Researcher: The target is a zinc ribbon domain-containing protein from Desulfobacterales: MEINFECKKCGSIFSSDVGIIKINEQTFRPDFEKPIICPECGIRTIDEVFLTELGQSQMTEATMDI

The starting design is a nanobody: EVQLVESGGGLVQPGGSLRLSCAASGGIGEYEALGWFRQAPGKEREFVAAIQIIRDRTAYADSVKGRFTISADNSKNTAYLQMNSLKPEDTAVYYCAKWIYVNLDDWGQGTLVTVSS

Computed backbone of the complex, before any changes:
Amino acid sequence: MEINFECKKCGSIFSSDVGIIKINEQTFRPDFEKPIICPECGIRTIDEVFLTELGQSQMTEATMDI
Amino acid sequence: EVQLVESGGGLVQPGGSLRLSCAASGGIGEYEALGWFRQAPGKEREFVAAIQIIRDRTAYADSVKGRFTISADNSKNTAYLQMNSLKPEDTAVYYCAKWIYVNLDDWGQGTLVTVSS
Repeated sequence: MEINFECKKCGSIFSSDVGIIKINEQTFRPDFEKPIICPECGIRTIDEVFLTELGQSQMTEATMDI
Repeated sequence: EVQLVESGGGLVQPGGSLRLSCAASGGIGEYEALGWFRQAPGKEREFVAAIQIIRDRTAYADSVKGRFTISADNSKNTAYLQMNSLKPEDTAVYYCAKWIYVNLDDWGQGTLVTVSS
């Protein structure tokens, strides 16, 4: 599943294939199968990026009311 | 811009109870979570409890299940954490937070909870 992010370090807006997405029932935060990869900075954790508005829509669609 | 205003906390004996409040100044969206993390001295911040108010879903860390209850007043955009059967290991600064999926950038000022004889 490709998700659109903004890198907190460099500000780049990019899409990254994060694989299978599961919402952690203990935190309501996502668990990604694959790492988030900023084209400029390399591997980012979920705390080092923002979801863009597109990214939020992609997340909602991918995890629809499970 | 969202501000999170925390209240509650204090000193309590083991076995006692406290209630924390966290009021968000803006609206809370359908998939947004409001909840608490805590940080004891010398330890990493850890998740405690969260609620998705509109979806009526709650989540708890295993260490607090059965003792802590999170609830909300949607009309006031406020969450409450009822902490019962408190133990010394619950001593920490409790931080309210608001997040949606990845975006976890809204934090309260922190509220000290001390459980001690």

How does it sit?

Modeller: All structures and binding effects here come from computation, not experiment. Numbering runs sequentially along each chain, without an antibody scheme. The binder's CDR3 lies along a target strand, with Tyr101 and Val102 hydrogen-bonding through their backbones to the target's Arg29, while binder Asp105 forms a salt bridge with target Lys8. CDR2 gathers around the target's Phe28, the framework meets its Gln26 loop, and Tyr31 in CDR1 rests on its helix at Thr60.

Researcher: Would the Q52W+L104W mutant bind better or worse than the starting design?

Modeller: Worse, by prediction. Originally, binder Gln52 in CDR2 lies against target Phe28, and Leu104 in CDR3 against target Arg29. The mutant cannot be placed reliably, so its contacts are unknown. Tryptophan may be too bulky at either site, and the starting design stays.

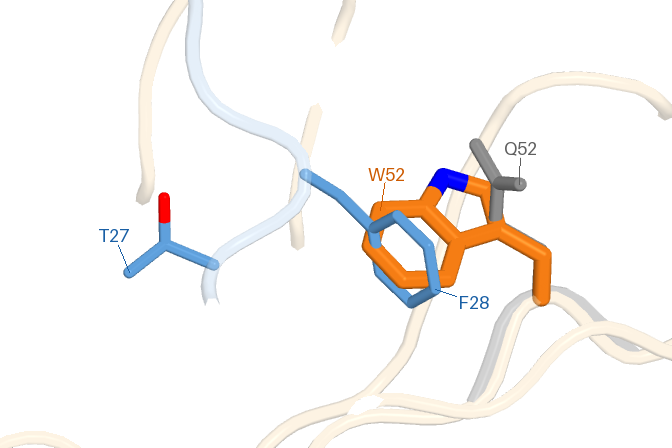
Q52W, overlaid on the earlier pose, near target Thr27 and Phe28, with the old side chain gray, the new one orange and target residues blue. In every panel, a dashed line is a polar contact in that particular model; the text counts only contacts that most of the models share.

Researcher: How would A59S change the interaction?

Modeller: It is predicted to strengthen it greatly. Binder Ala59 in CDR2 touches target Gln26 and Phe28. Serine keeps both contacts and adds a hydrogen bond to the Gln26 backbone. The neighbouring binder Tyr60 also gains a backbone hydrogen bond to Gln26, though binder Ala33 leaves Phe28. A small hydroxyl seems well suited to securing this loop. This becomes the best design so far.

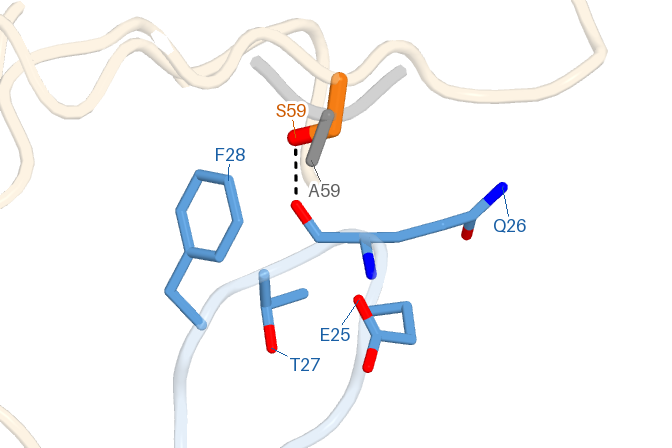
A59S beside target Glu25, Gln26, Thr27 and Phe28.

Researcher: What does R55G+S59A+L104F do to the interaction?

Modeller: It loosens it severely in the prediction, leaving no dependable pose. Binder Arg55 in CDR2 only grazes target Ile66, but reverting Ser59 removes the hydroxyl that just helped, and phenylalanine puts a rigid ring where Leu104 meets target Arg29. The reversion probably contributes, though the effects cannot be separated here.

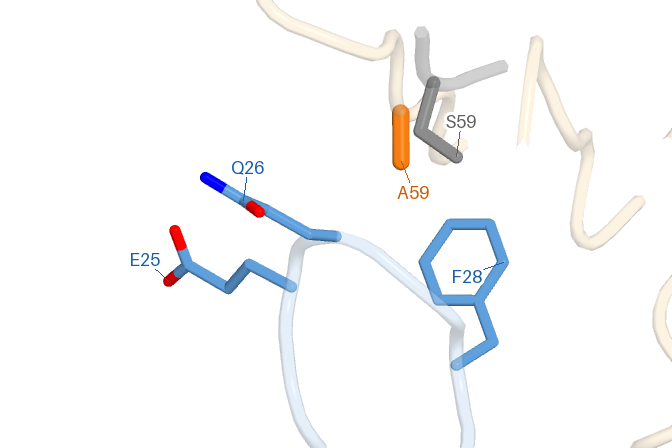
S59A beside target Glu25, Gln26 and Phe28.

Researcher: How would you describe the impact of Y31R+Q52M+I100L?

Modeller: Positive, the prediction says. Where binder Tyr31 rested on target Thr60, arginine reaches Thr63 and Met64, hydrogen-bonding to both backbones and to the Thr63 side chain. Binder Met52 lies against target Phe28 as glutamine did, and CDR3's Leu100, like isoleucine, only brushes target Gln56. Binder Asp62 loses its bond to Gln26, and Tyr101 its contact with target Ile23. Arginine's bonds at the helix end are a plausible source of the gain, but no mutant isolates them. All three mutations carry forward.

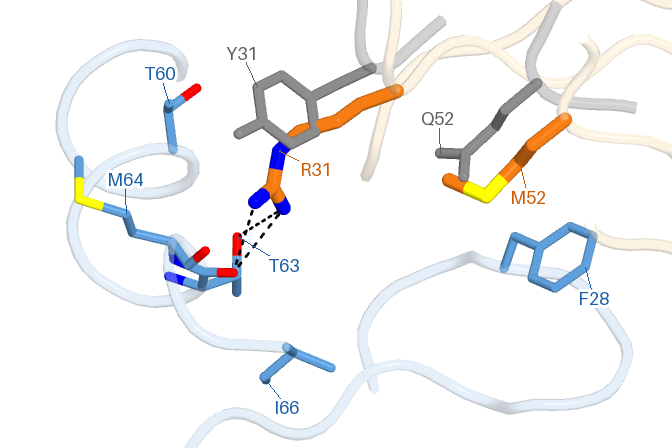
Y31R and Q52M with target Phe28, Thr60, Thr63, Met64 and Ile66.

Researcher: Should W99A+L100I+Y101K be considered a gain-of-binding mutant?

Modeller: No, it is expected to lose heavily against the best design so far, and its placement is uncertain. Binder Trp99 bonds to the target's Thr27 backbone and leans on Arg29, while Tyr101 covers target Leu51, Met59 and Thr60. Removing both CDR3 rings probably strips out important packing and buries a charge. Position 100 merely returns to isoleucine.

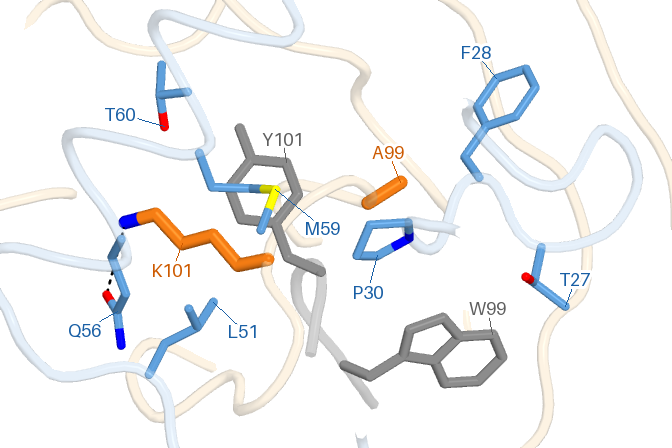
Y101K and W99A among target Thr27, Phe28, Pro30, Leu51, Gln56, Met59 and Thr60.

Researcher: Would A50M+R55E bind better or worse than the best design so far?

Modeller: Better, as modelled, though the mutated CDR2 residues hardly explain why. Binder Ala50 touches target Phe28, whereas methionine only skims Gln26. Arg55, by now bonded to the target's Ile66 backbone, becomes a glutamate with no lasting contact. Elsewhere, binder Arg31 gains contact with Phe28 as Ser59 loses it, Asp62 regains its bond to Gln26, and Trp99 settles against Thr27. The benefit may be indirect, and both mutations are kept.

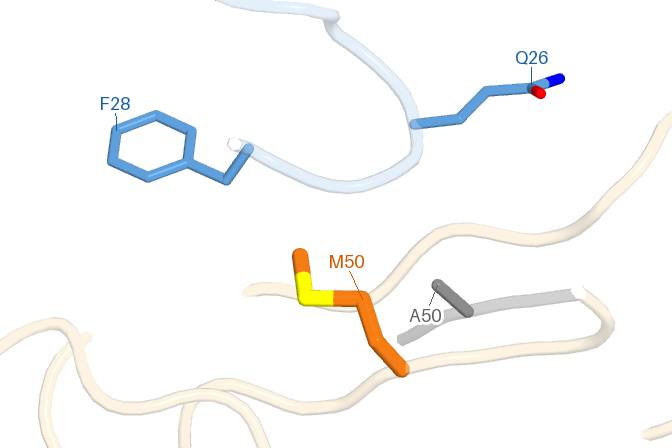
A50M near target Gln26 and Phe28.

Researcher: How would L100E+Y101H change the interaction?

Modeller: It would weaken it sharply, according to the prediction, with no trustworthy pose. Binder Leu100 now rests on target Gln56, and Tyr101 touches Phe28, Leu51, Met59 and Thr60, hydrogen-bonding to the last. Histidine is shorter and more polar, so it may fill that largely hydrophobic site poorly, and glutamate adds a charge next door.

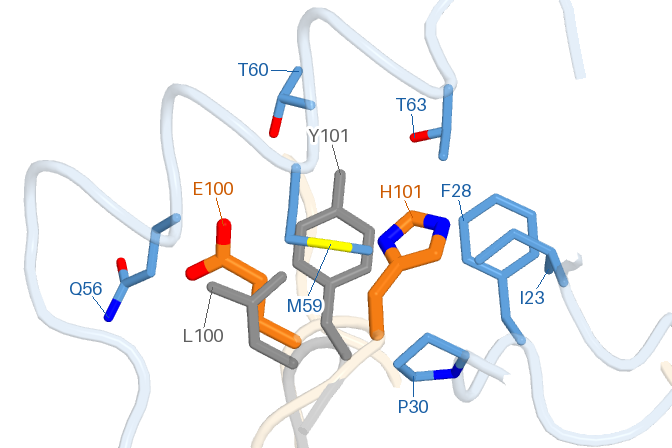
Y101H and L100E, overlaid on the earlier pose, near target Phe28, Pro30, Gln56, Met59 and Thr60.

Researcher: What does R31G+R57E do to the interaction?

Modeller: The computed interaction is far looser, and the mutant has no clear placement. Binder Arg31 and CDR2's Arg57 both lie against target Phe28 and donate hydrogen bonds near the target's C-terminus, Arg31 to Thr63 and Met64, Arg57 to the Ile66 backbone. Neither glycine nor glutamate has a side chain that can supply such bonds, and either loss could matter.

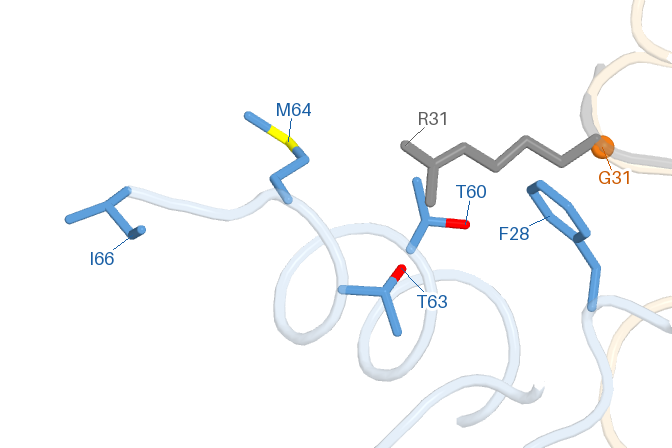
R31G with target Phe28, Thr60, Thr63, Met64 and Ile66.

Researcher: How would you describe the impact of L104I?

Modeller: Strongly negative, going by the prediction. Isoleucine still touches target Arg29 as leucine does, but the adjacent binder Asp105 loses its salt bridge to Lys8 and its contact with Phe50. A new bond from binder Arg57 to the target's Glu25 backbone does not compensate. Isoleucine branches closer to the main chain, which may shift this part of CDR3. Leucine stays.

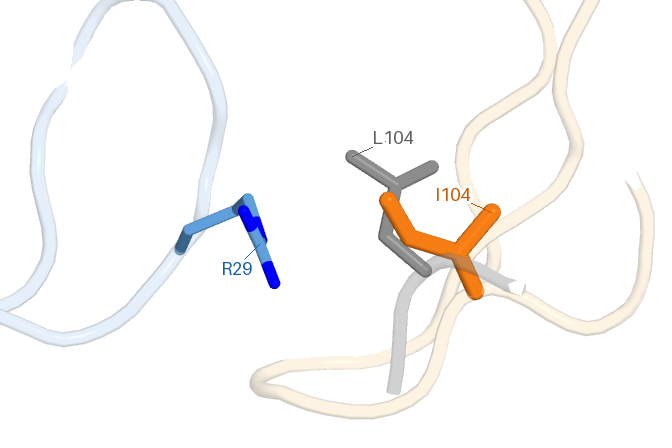
L104I against target Arg29.

Researcher: Should S59D+Y101A+L104G be considered a gain-of-binding mutant?

Modeller: No, predicted binding falls a long way, and no reliable pose emerges. Aspartate cannot normally donate the bond that binder Ser59 makes to the target's Gln26 backbone. Alanine gives up Tyr101's packing against the target helix, and glycine gives up Leu104's against Arg29. Any of these could be responsible.

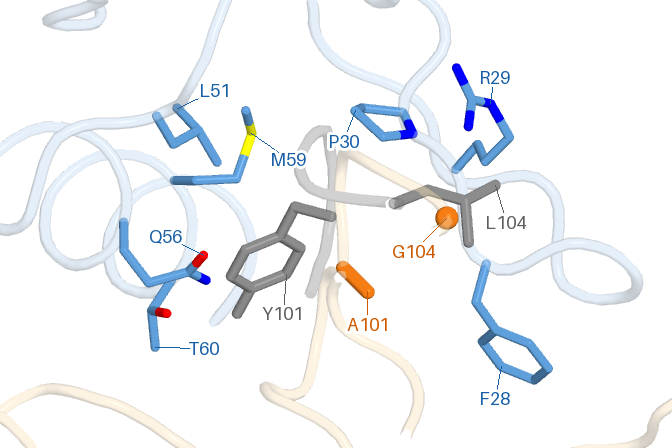
Y101A and L104G among target Phe28, Arg29, Pro30, Leu51, Met59 and Thr60.

Researcher: Would R31K+L104Q bind better or worse than the best design so far?

Modeller: Much worse, it is predicted, with the pose unresolved. Lysine keeps binder Arg31's charge but lacks the broad guanidinium group that can bond to target Thr63 and Met64 together. Glutamine makes position 104 polar where leucine lies along target Arg29. Keeping the charge at 31 and roughly the size at 104 appears insufficient.

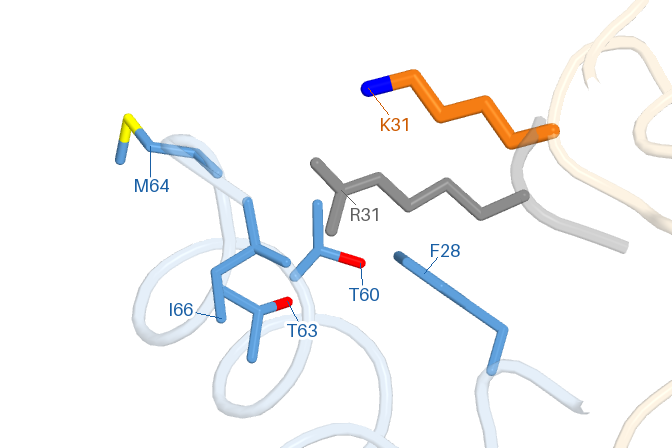
R31K, overlaid on the earlier pose, near target Phe28, Thr63 and Met64.

Researcher: How would R31G+R57H+S59L change the interaction?

Modeller: It is expected to weaken it substantially, and the new contacts cannot be established. Binder Arg31's side chain disappears, histidine probably falls short of Arg57's bond to target Ile66, and leucine replaces Ser59's hydroxyl with bulk beside target Gln26. Hydrogen bonds on both sides of the target's Phe28 are put at risk together.

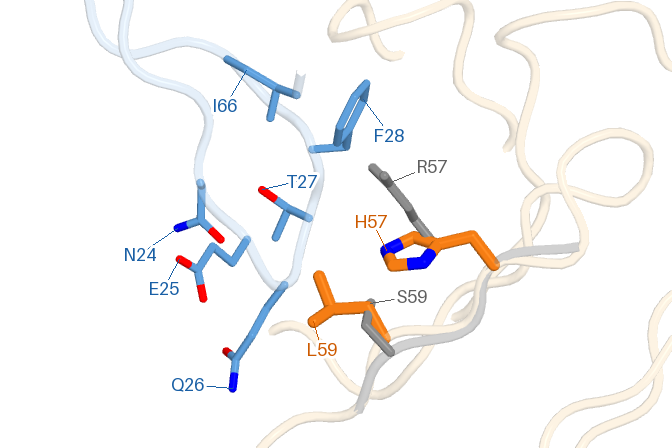
S59L and R57H, overlaid on the earlier pose, near target Glu25, Gln26, Thr27, Phe28 and Ile66.

Researcher: What does R31H+L104E do to the interaction?

Modeller: It loosens it markedly in the model, without a convincing pose. Histidine lacks binder Arg31's reach toward target Thr63 and Met64. Glutamate at binder position 104 might in principle pair with target Arg29, but nothing here suggests that this makes up for losing leucine's packing and the arginine's bonds.

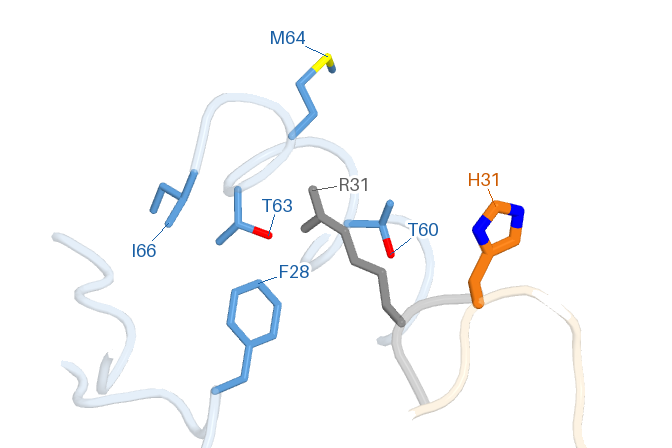
R31H, overlaid on the earlier pose, near target Phe28, Thr63 and Met64.

Researcher: How would you describe the impact of L104F alone?

Modeller: Very negative, as computed. Binder Leu104 touches just Arg29 on the target, yet this mutation is enough to leave the pose in doubt. Taken with the isoleucine result, it suggests that the site needs leucine's shape as well as a hydrophobic group. It could also account for much of the loss in R55G+S59A+L104F.

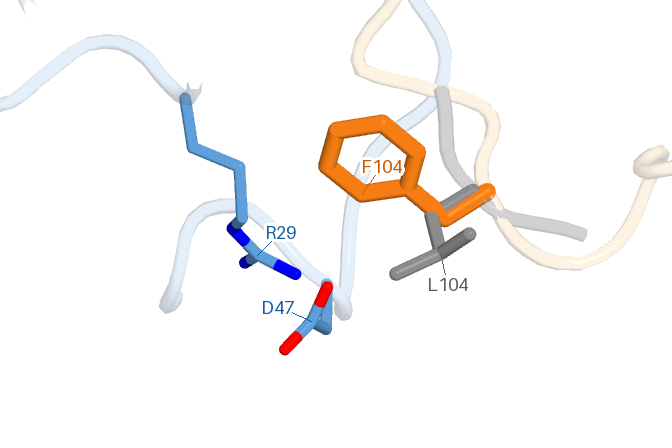
L104F near target Arg29 and Asp47.

Researcher: Should R31H+V102T+L104F be considered a gain-of-binding mutant?

Modeller: No, it loses a great deal of predicted binding and cannot be positioned with confidence. Binder Val102 sits in a hydrophobic pocket of target Pro30, Phe32, Ile46, Val49 and Leu51, where threonine's hydroxyl would probably be unwelcome. But L104F is damaging by itself, and Arg31's bonds are also at stake, so threonine's share is unknown.

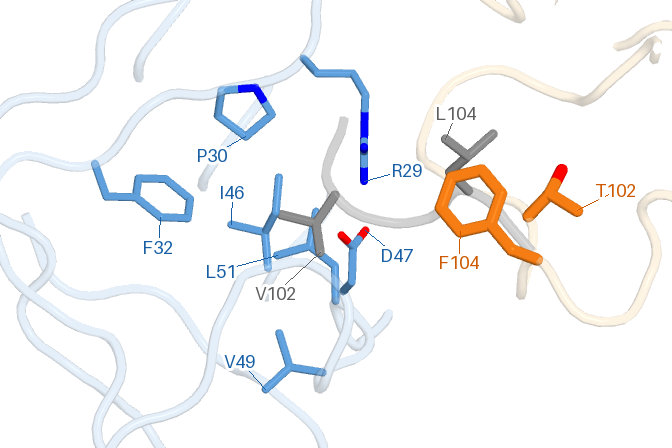
V102T and L104F, overlaid on the earlier pose, with target Arg29, Pro30, Phe32, Ile46, Val49 and Leu51.

Researcher: Would W99H bind better or worse than the best design so far?

Modeller: Far worse, by prediction, and without a settled pose. Binder Trp99 hydrogen-bonds to the target's Thr27 backbone while lying against Thr27 and Arg29. Histidine also has a ring NH, but its smaller ring probably cannot provide both the reach and the packing.

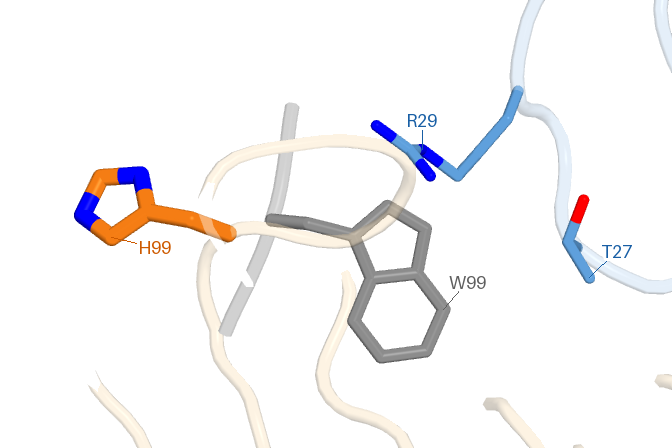
W99H, overlaid on the earlier pose, beside target Thr27 and Arg29.

Researcher: Which design is best overall?

Modeller: The one carrying Y31R+A50M+Q52M+R55E+A59S+I100L. It has a confidently modelled interface and is predicted to bind far better than the start: EVQLVESGGGLVQPGGSLRLSCAASGGIGEREALGWFRQAPGKEREFVAMIMIIEDRTSYADSVKGRFTISADNSKNTAYLQMNSLKPEDTAVYYCAKWLYVNLDDWGQGTLVTVSS

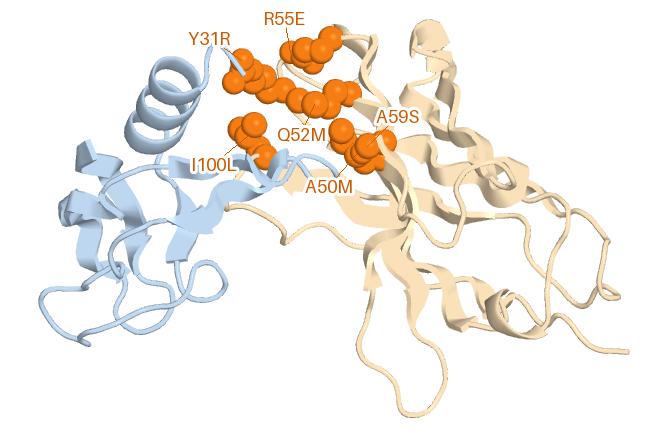
The final complex, with the target pale blue, the binder pale orange and the side chains that differ from the start as orange spheres.

Researcher: What does this target want from a binder?

Modeller: The predictions favor a CDR3 that follows the target strand at Arg29, with tryptophan at 99 and leucine at 104, both supported by single mutations. They also favor keeping Tyr101 against the helix, Val102 in the hydrophobic pocket, Asn103 bonded to the Leu51 backbone and Asp105 paired with Lys8, although these are not tested individually.

Outside CDR3, the clearest preference is for a small hydrogen-bond donor, serine, at binder position 59 beside target Gln26. Long donors at 31 and 57, both arginine, appear to suit the target's exposed C-terminal backbone, and they join Met52 around target Phe28, though that evidence comes from combined mutations. Position 55 needs no steady contact.

The predictions argue against shrinking the CDR3 aromatics, replacing the arginines at 31 and 57, or changing Leu104, even to something as similar as isoleucine.